# Fitting a helical minibinder to a MaoC-like domain

This site on a MaoC-like domain-containing protein from Actinomycetes mixes strands with loops, and greasy side chains with polar and charged ones. The chemical problem is to cover nonpolar surface without stranding polar groups that lose their water as the proteins meet.

Target sequence: MGEDNRLRAEDLPVGELIELGSQTVTRAEIIEFATQWDPQPFHIDADFARGTMFGDVIGSGLHTLAIFQRLAALNLYRQWAVVAGRAVRNVQLTAPLRPDTTVRATVRVDSVTPHSPGRSLVCKTGRVWHEDTVLMTVEFESYVLSRS

Starting binder, 89 residues: MSEEEERMREARALVNELSRRALDGDPEFTPELVDAAVDVSWEFHMYESSGEEKIRQYLKSQVEEKMSKIENKEGMAYKILREILALLQ

A model of the two together, with the target as the first chain:
């Protein structure tokens, strides 16, 4: 079993802030994502966006969430015995995702609770940052295998 | 770094602190104060990008409005907003 080394729910570090890495987001990537998934003018049309209070295109909030999930999948969930995502809750956007920025992500496991036979409910708080500014805070619930 | 850039950097730090405390579930932050912190954060980051006087005046008016609704003038939210307002003058 190639995943026998994966962390079980009891092994997860509750309360610890975990760094998930970073990713640079280009203007072209912002426009490409939003053209497909959130085609509002201020996300895809530079001329329109220049006339807004943002002064330029900004990334979709869905894109910021996708970046978090990508960094979590690559740098965290591959190491956990994840069964499935259960919920995405309380997504709070607090600053715009701007073109050509490098963002980083963090997560904290808030609780681990036995939930059903062989499976625990893991609640986590994720954040996406640019420098010291939080762009997004989100609460996740995941099922993770228990050790017994 | 100009005096204006320094003031903007200080204001950004305070805005970021207000947002963090609100989203960390600090007991002082009622749902209304969380909404206020989020509103201020968005208005600040729009102003920081544009630098336009009209946007600065709107941001000031929003900070003043949020402060006026806070009864606890000894709380951290009120004090942080007051400092932000001073830096926007």
């Amino acid at each position: 079993m190639g995943e026998d080394n994966r962390l079980r729910a009891e092994d997860l570090p509750v309360g610890e802030l975990i760094e998930l890495g970073s990713q640079t987001v280009t203007r072209a990537e912002i426009i490409e994502f939003a053209t497909q998934w959130d085609p509002q003018p201020f996300h895809i049309d530079a001329d329109f966006a220049r006339g807004t209070m943002f002064g330029d295109v900004i990334g979709s909030g869905l894109h910021t969430l996708a970046i978090f999930q990508r960094l979590a999948a690559l740098n965290l969930y591959r190491q956990w015995a994840v069964v499935a995502g259960r919920a995405v809750r309380n997504v709070q956007l607090t600053a715009p995702l701007r073109p050509d920025t490098t963002v980083r992500a963090t997560v904290r496991v808030d609780s681990v609770t036995p939930h059903s036979p062989g499976r625990s409910l893991v609640c986590k708080t994720g954040r996406v940052w640019h420098e010291d500014t939080v762009l997004m805070t989100v609460e996740f619930e995941s099922y993770v295998l228990s050790r017994s | 770094m100009s005096e204006e850039e320094e003031r903007m950097r200080e204001a950004r730090a305070l805005v970021n602190e207000l947002s963090r405390r609100a989203l960390d579930g600090d007991p002082e932050f009622t749902p209304e104060l969380v909404d206020a912190a989020v509103d201020v954060s968005w208005e600040f980051h729009m102003y920081e990008s544009s630098g336009e006087e009209k946007i600065r005046q709107y941001l000031k008016s929003q900070v003043e409005e949020k402060m006026s609704k806070i009864e606890n003038k000894e709380g951290m939210a009120y004090k942080i907003l007051r400092e932000i307002l001073a830096l926007l003058q």

All structures and binding effects described here come from a predictive model, not from bench experiments. Each candidate carries substitutions in the binder and is compared with the template, the best design so far. The starting design has no reliably predicted placement on the target.

## Candidate 1

What happens when Trp42 changes to Phe?

Prediction: The candidate ranks lower. This helix 2 position stays aromatic but loses ring area and a hydrogen bond donor. Neither version docks reliably, so no particular contact can be blamed.

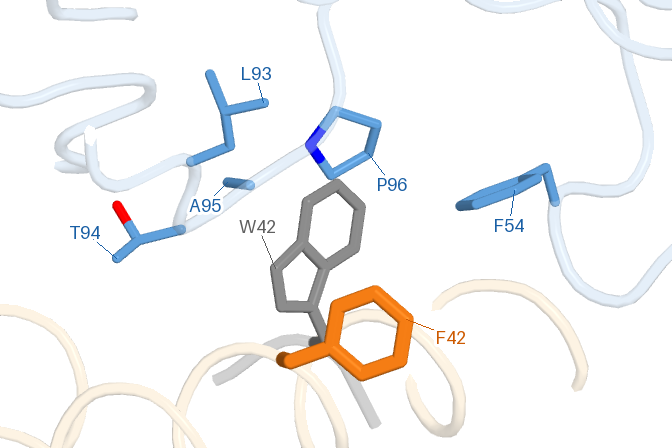
Trp42 to Phe by target Phe54 and Leu93 through Pro96, with the old side chain gray, the new one orange and target residues blue. In every panel, a dashed line is a polar contact in that particular model; the text goes by what most predictions agree on, which may be fewer bonds.

## Candidate 2

How does Asn16 to Gly fare in helix 1?

Prediction: Computed binding goes down. Glycine removes a polar amide and tends to loosen helices. Either could matter, but the binder's placement is uncertain before and after.

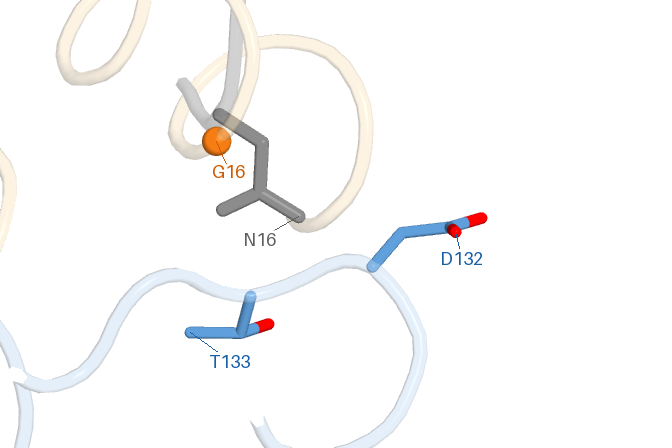
Asn16 to Gly, with target Asp132 and Thr133.

## Candidate 3

What does Asn16 to Met do?

Prediction: It is computed to be unfavorable. Methionine suits helices, so glycine's flexibility cannot explain both losses. The missing amide might, though there is still no dependable interface to inspect.

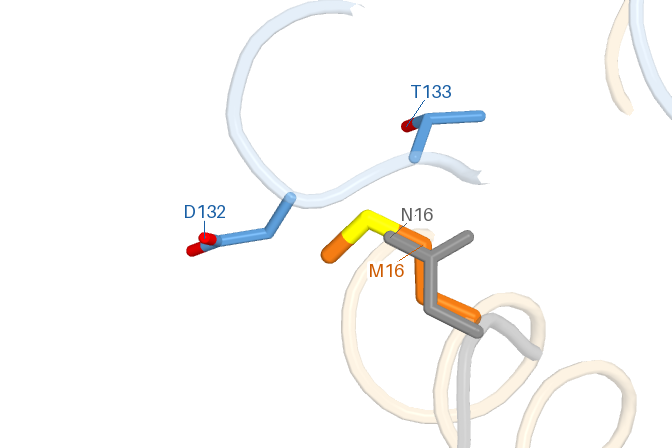
Asn16 to Met, with target Asp132 and Thr133.

## Candidate 4

What follows from Val38 to Phe in helix 2?

Prediction: The result is a predicted loss. A large ring replaces a compact branched side chain, but with neither design firmly placed, the cause remains open.

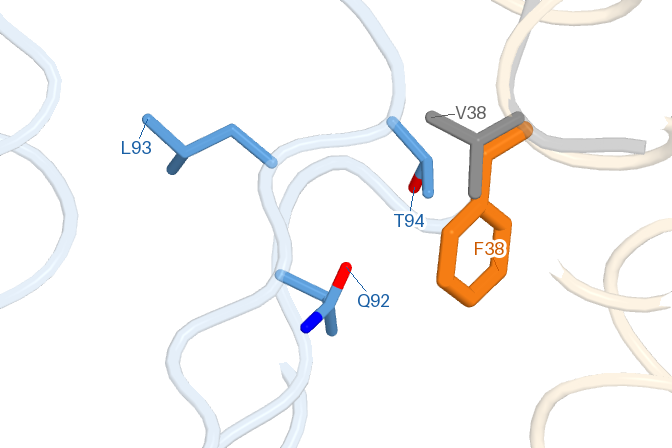
Val38 to Phe, with target Gln92, Leu93 and Thr94.

## Candidate 5

How do Ser41 to Asn, Ser49 to Pro, Met76 to Lys and Glu83 to Arg perform together?

Prediction: The combination ranks lower. The first pair alters helix 2, while the second makes helix 4 more positive. No clear binding arrangement emerges, and the individual effects cannot be separated.

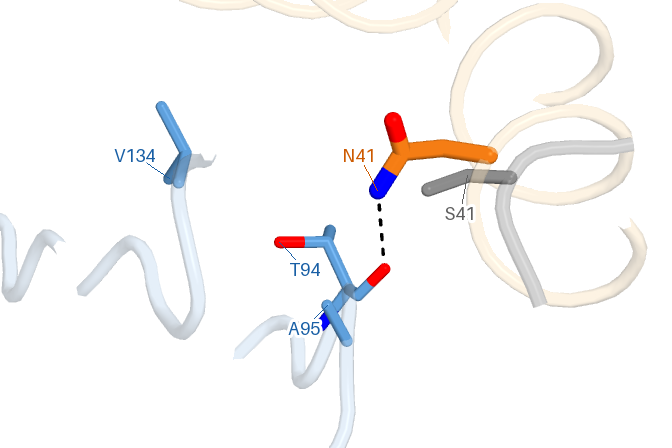
Ser41 to Asn, with target Thr94, Ala95 and Val134.

## Candidate 6

What comes of combining Asn16 to Pro, Leu23 to Ile, Asp24 to Tyr and Ile55 to Gln?

Prediction: Predicted binding is weaker. Proline may disturb helix 1, which also loses a negative charge, and helix 3 trades a greasy side chain for a polar one. Docking stays uncertain, and no single cause stands out.

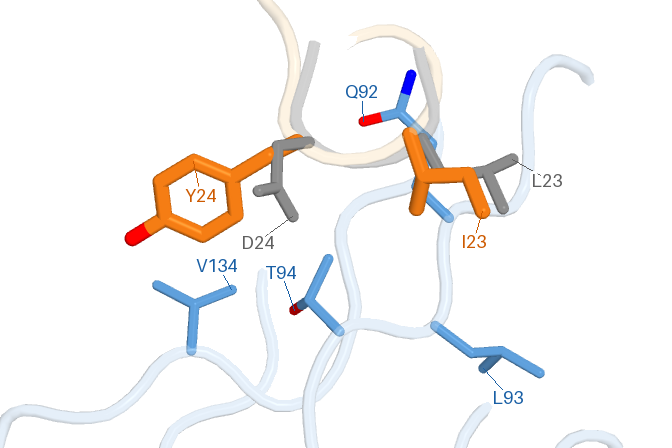
Leu23 to Ile and Asp24 to Tyr, with the old binder overlaid on the new pose, near target Gln92, Leu93, Thr94 and Val134.

## Candidate 7

What is the effect of Ser41 to Ile?

Prediction: Computed binding goes down. A small hydroxyl-bearing side chain in helix 2 becomes bulky and nonpolar. Size or polarity could be responsible, but neither design offers trustworthy contacts.

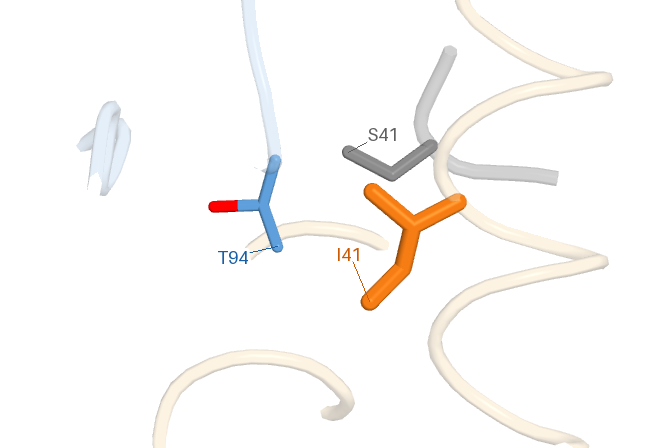
Ser41 to Ile, with target Thr94.

## Candidate 8

How does Asn16 to Leu compare?

Prediction: It ranks lower, again without settling on the target. Glycine, methionine and leucine all trail asparagine, which suggests that its polar amide is useful.

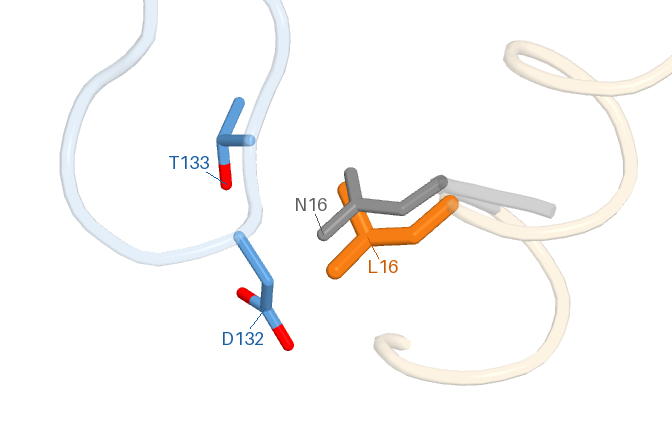
Asn16 to Leu, with target Asp132 and Thr133.

## Candidate 9

What happens when Ser19 changes to Met in helix 1?

Prediction: This is a predicted gain. The binder now takes a defined position, with Met19 resting against target Thr94. The longer, nonpolar side chain plausibly reaches surface that serine cannot. This candidate becomes the template.

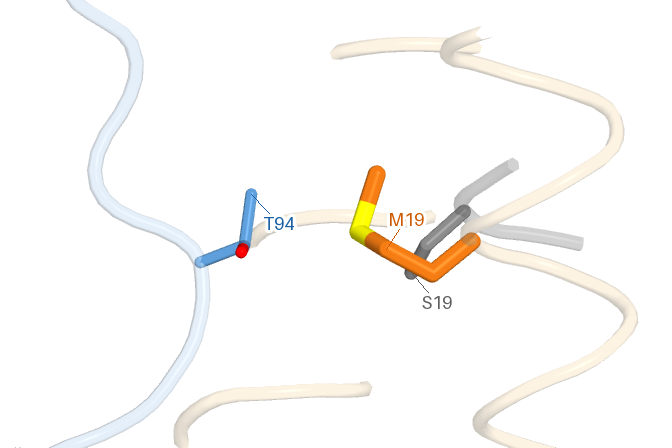
Ser19 to Met, with target Thr94.

## Candidate 10

What does Leu23 to Phe do, one helical turn further along?

Prediction: Predicted binding is much weaker. Leu23 nestles against target Val134 and Thr137, and its backbone hydrogen bonds to target Arg127. With phenylalanine, the defined placement disappears. Both residues are hydrophobic, so the rigid ring probably has the wrong size or shape.

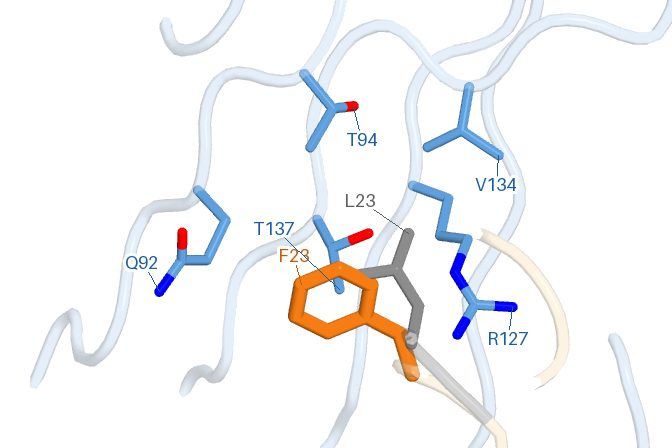
Leu23 to Phe, with target Arg127, Val134 and Thr137.

## Candidate 11

How does Ser41 to Phe fare?

Prediction: It is computed to be strongly unfavorable. Ser41 hydrogen bonds to the backbone of target Thr94, whereas the variant has no reliable position. Phenylalanine, like isoleucine earlier, lacks the hydroxyl and may crowd a close approach to the loop.

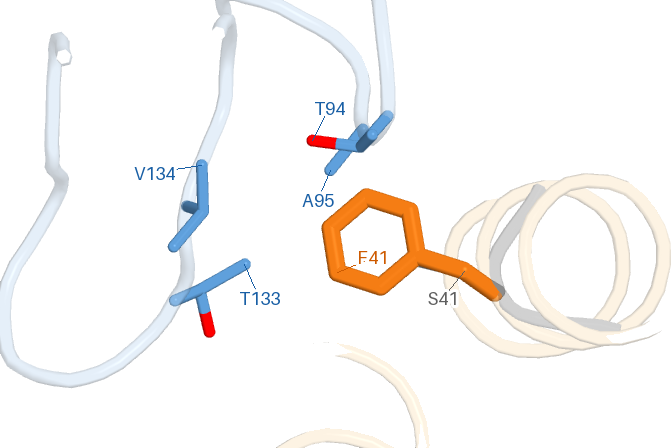
Ser41 to Phe, overlaid on the earlier design's pose, with target Thr94, Ala95, Thr133 and Val134.

## Candidate 12

What follows from Trp42 to Glu?

Prediction: A large predicted loss follows. Trp42 lies against target Phe54 and the loop from Leu93 to Pro96, hydrogen bonding to the Leu93 backbone. With glutamate, docking becomes uncertain. A charge suits this largely nonpolar patch poorly, and phenylalanine's earlier loss suggests that the full indole matters.

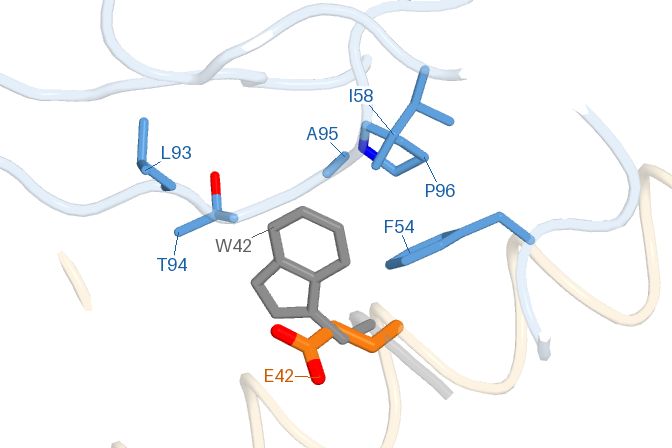
Trp42 to Glu, with target Phe54 and Leu93 through Pro96.

## Candidate 13

What is the effect of Ser49 to Pro alone?

Prediction: Computed binding goes up. Ser49 hydrogen bonds to target Arg98 and the backbone of target Phe54, while Pro49 has no persistent contact.

Other contacts shift. The binder's Met46 backbone gains a hydrogen bond to target Arg98, and its Tyr47 meets target Met53. Binder Trp42, His45 and Ile55 lose their packing against target Phe54, Pro96 and Met53, respectively. Proline may help by reshaping this part of helix 2, a benefit not apparent in the mixture of candidate 5. It joins the template.

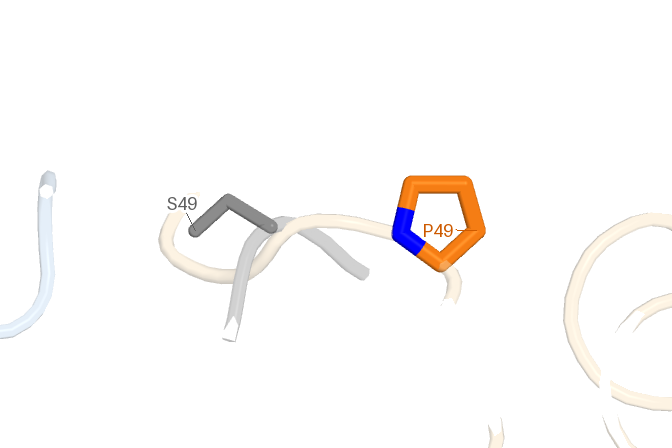
Ser49 to Pro, with the old binder overlaid on the new pose and no target residue near enough to draw.

## Candidate 14

How does Ile55 to Val compare in helix 3?

Prediction: The ranking is essentially unchanged. Neither side chain keeps a lasting hold on the target, so trimming one carbon probably matters little. The template keeps isoleucine.

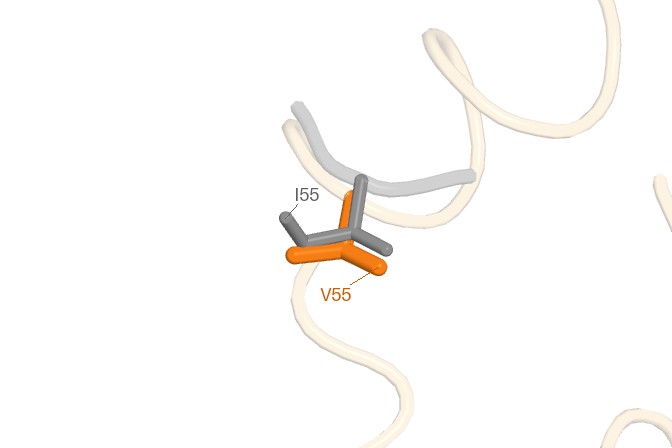
Ile55 to Val, with no target residue near enough to draw.

## Candidate 15

How do Arg20 to Lys, Leu23 to Phe, Ser41 to Thr and Met46 to Ile perform together?

Prediction: The combination ranks far lower and loses its defined placement. Arg20 has no regular target partner, but Leu23 and Ser41 make the contacts already described, and Met46 packs against target Met53 and Phe54 besides bonding to target Arg98. Phe23 alone causes a large loss and could suffice here, so the others cannot be judged individually.

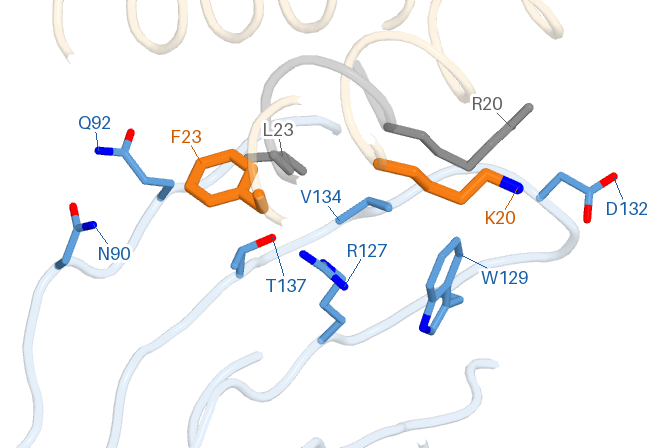
Leu23 to Phe and Arg20 to Lys, with target Arg127, Trp129, Asp132, Val134 and Thr137.

## Candidate 16

What does Glu48 to Lys do in helix 2?

Prediction: Computed binding stays about level. Glu48 forms a salt bridge with target Arg98, while lysine only grazes target Phe54, Asp56 and Arg98. The bridge apparently adds little, perhaps because water competes for both charges. Glutamate stays.

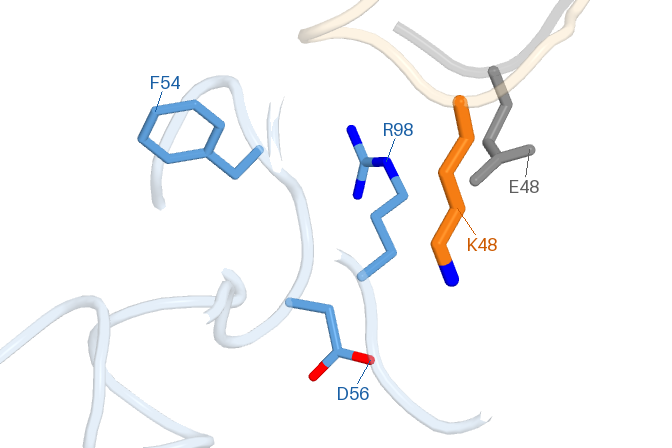
Glu48 to Lys, with target Phe54, Asp56 and Arg98.

## Candidate 17

What comes of combining Glu43 to Val, Tyr47 to Leu, Gln62 to Ala and Arg82 to Ser?

Prediction: Predicted binding is much stronger. Only position 47, in helix 2, consistently touches the target, with both tyrosine and leucine packing against target Met53. Elsewhere, binder Asn16 gains a hydrogen bond to the backbone of target Asp132, while binder Trp42 and His45 regain target Phe54 and Pro96, respectively.

The binder seems to seat more fully, though no single substitution can take the credit. All four enter the template.

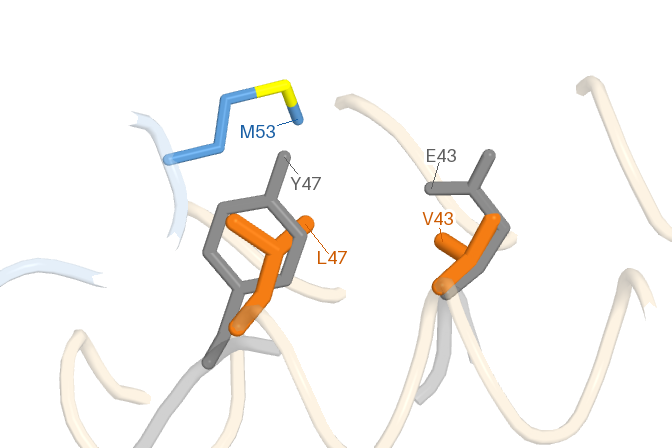
Tyr47 to Leu and Glu43 to Val, with target Met53.

## Candidate 18

What happens when Leu47 changes to Gly?

Prediction: The candidate ranks far lower. Packing against target Met53 gives way to a hydrogen bond between the two backbones, and binder Glu48 meets target Gly55. Binder Asn16 loses its bond to target Asp132, and binder Pro49 no longer rests on target Arg98. The new contacts evidently cannot offset the lost packing and, possibly, a looser helix. Leucine stays.

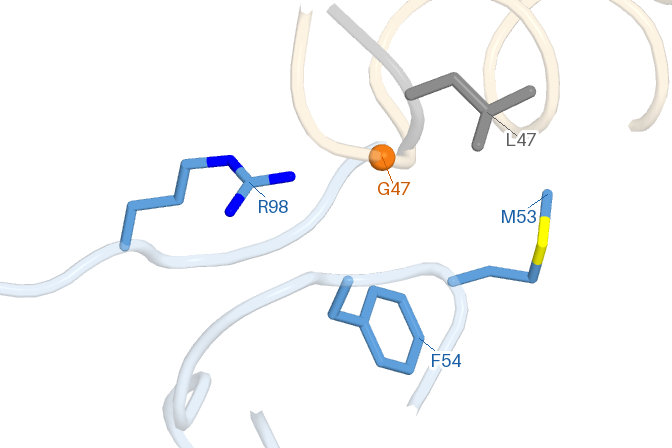
Leu47 to Gly, with target Met53, Phe54 and Arg98.

## What the target asks of a binder

Candidate 17 is the best design overall, with a confidently modelled interface and far stronger predicted binding than the start. It carries Ser19 to Met, Glu43 to Val, Tyr47 to Leu, Ser49 to Pro, Gln62 to Ala and Arg82 to Ser.

Final sequence: MSEEEERMREARALVNELMRRALDGDPEFTPELVDAAVDVSWVFHMLEPSGEEKIRQYLKSAVEEKMSKIENKEGMAYKILSEILALLQ

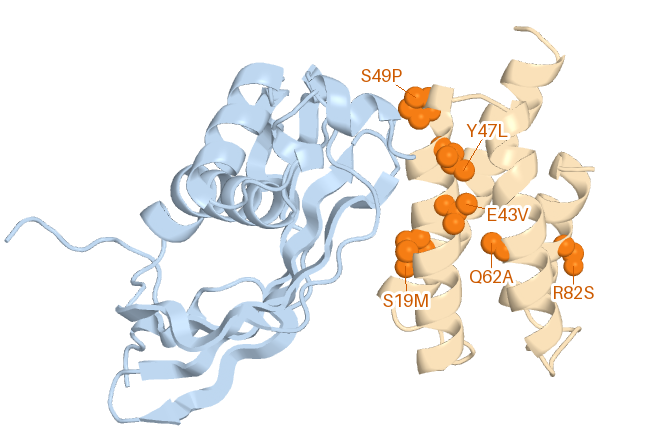
The final complex, with the target pale blue, the binder pale orange and side chains that differ from the start as orange spheres.

On binder helix 1, the predictions favor a polar amide at 16, hydrogen bonding to target Thr133 and the Asp132 backbone. They favor methionine at 19 against target Thr94, and leucine at 23 against target Val134 and Thr137. Binder Asp24 forms a salt bridge with target Arg127, though it is never tested alone.

On binder helix 2, they favor a small hydroxyl at 41 and tryptophan at 42, both bonding to the backbone of the target's Leu93 to Pro96 loop. They also favor proline at 49 and a side chain such as leucine at 47 to cover target Met53. Binder Met46 and, from helix 3, Tyr58 share that methionine, while binder His45 meets target Ala95, Pro96 and Thr133, and binder Val38 meets target Gln92.

The charge at binder position 48 appears to matter little. The predictions disfavor stripping the amide from 16, placing phenylalanine at 23 or 38, putting nonpolar bulk at 41, replacing Trp42 with a smaller ring or an acid, and reducing 47 to glycine.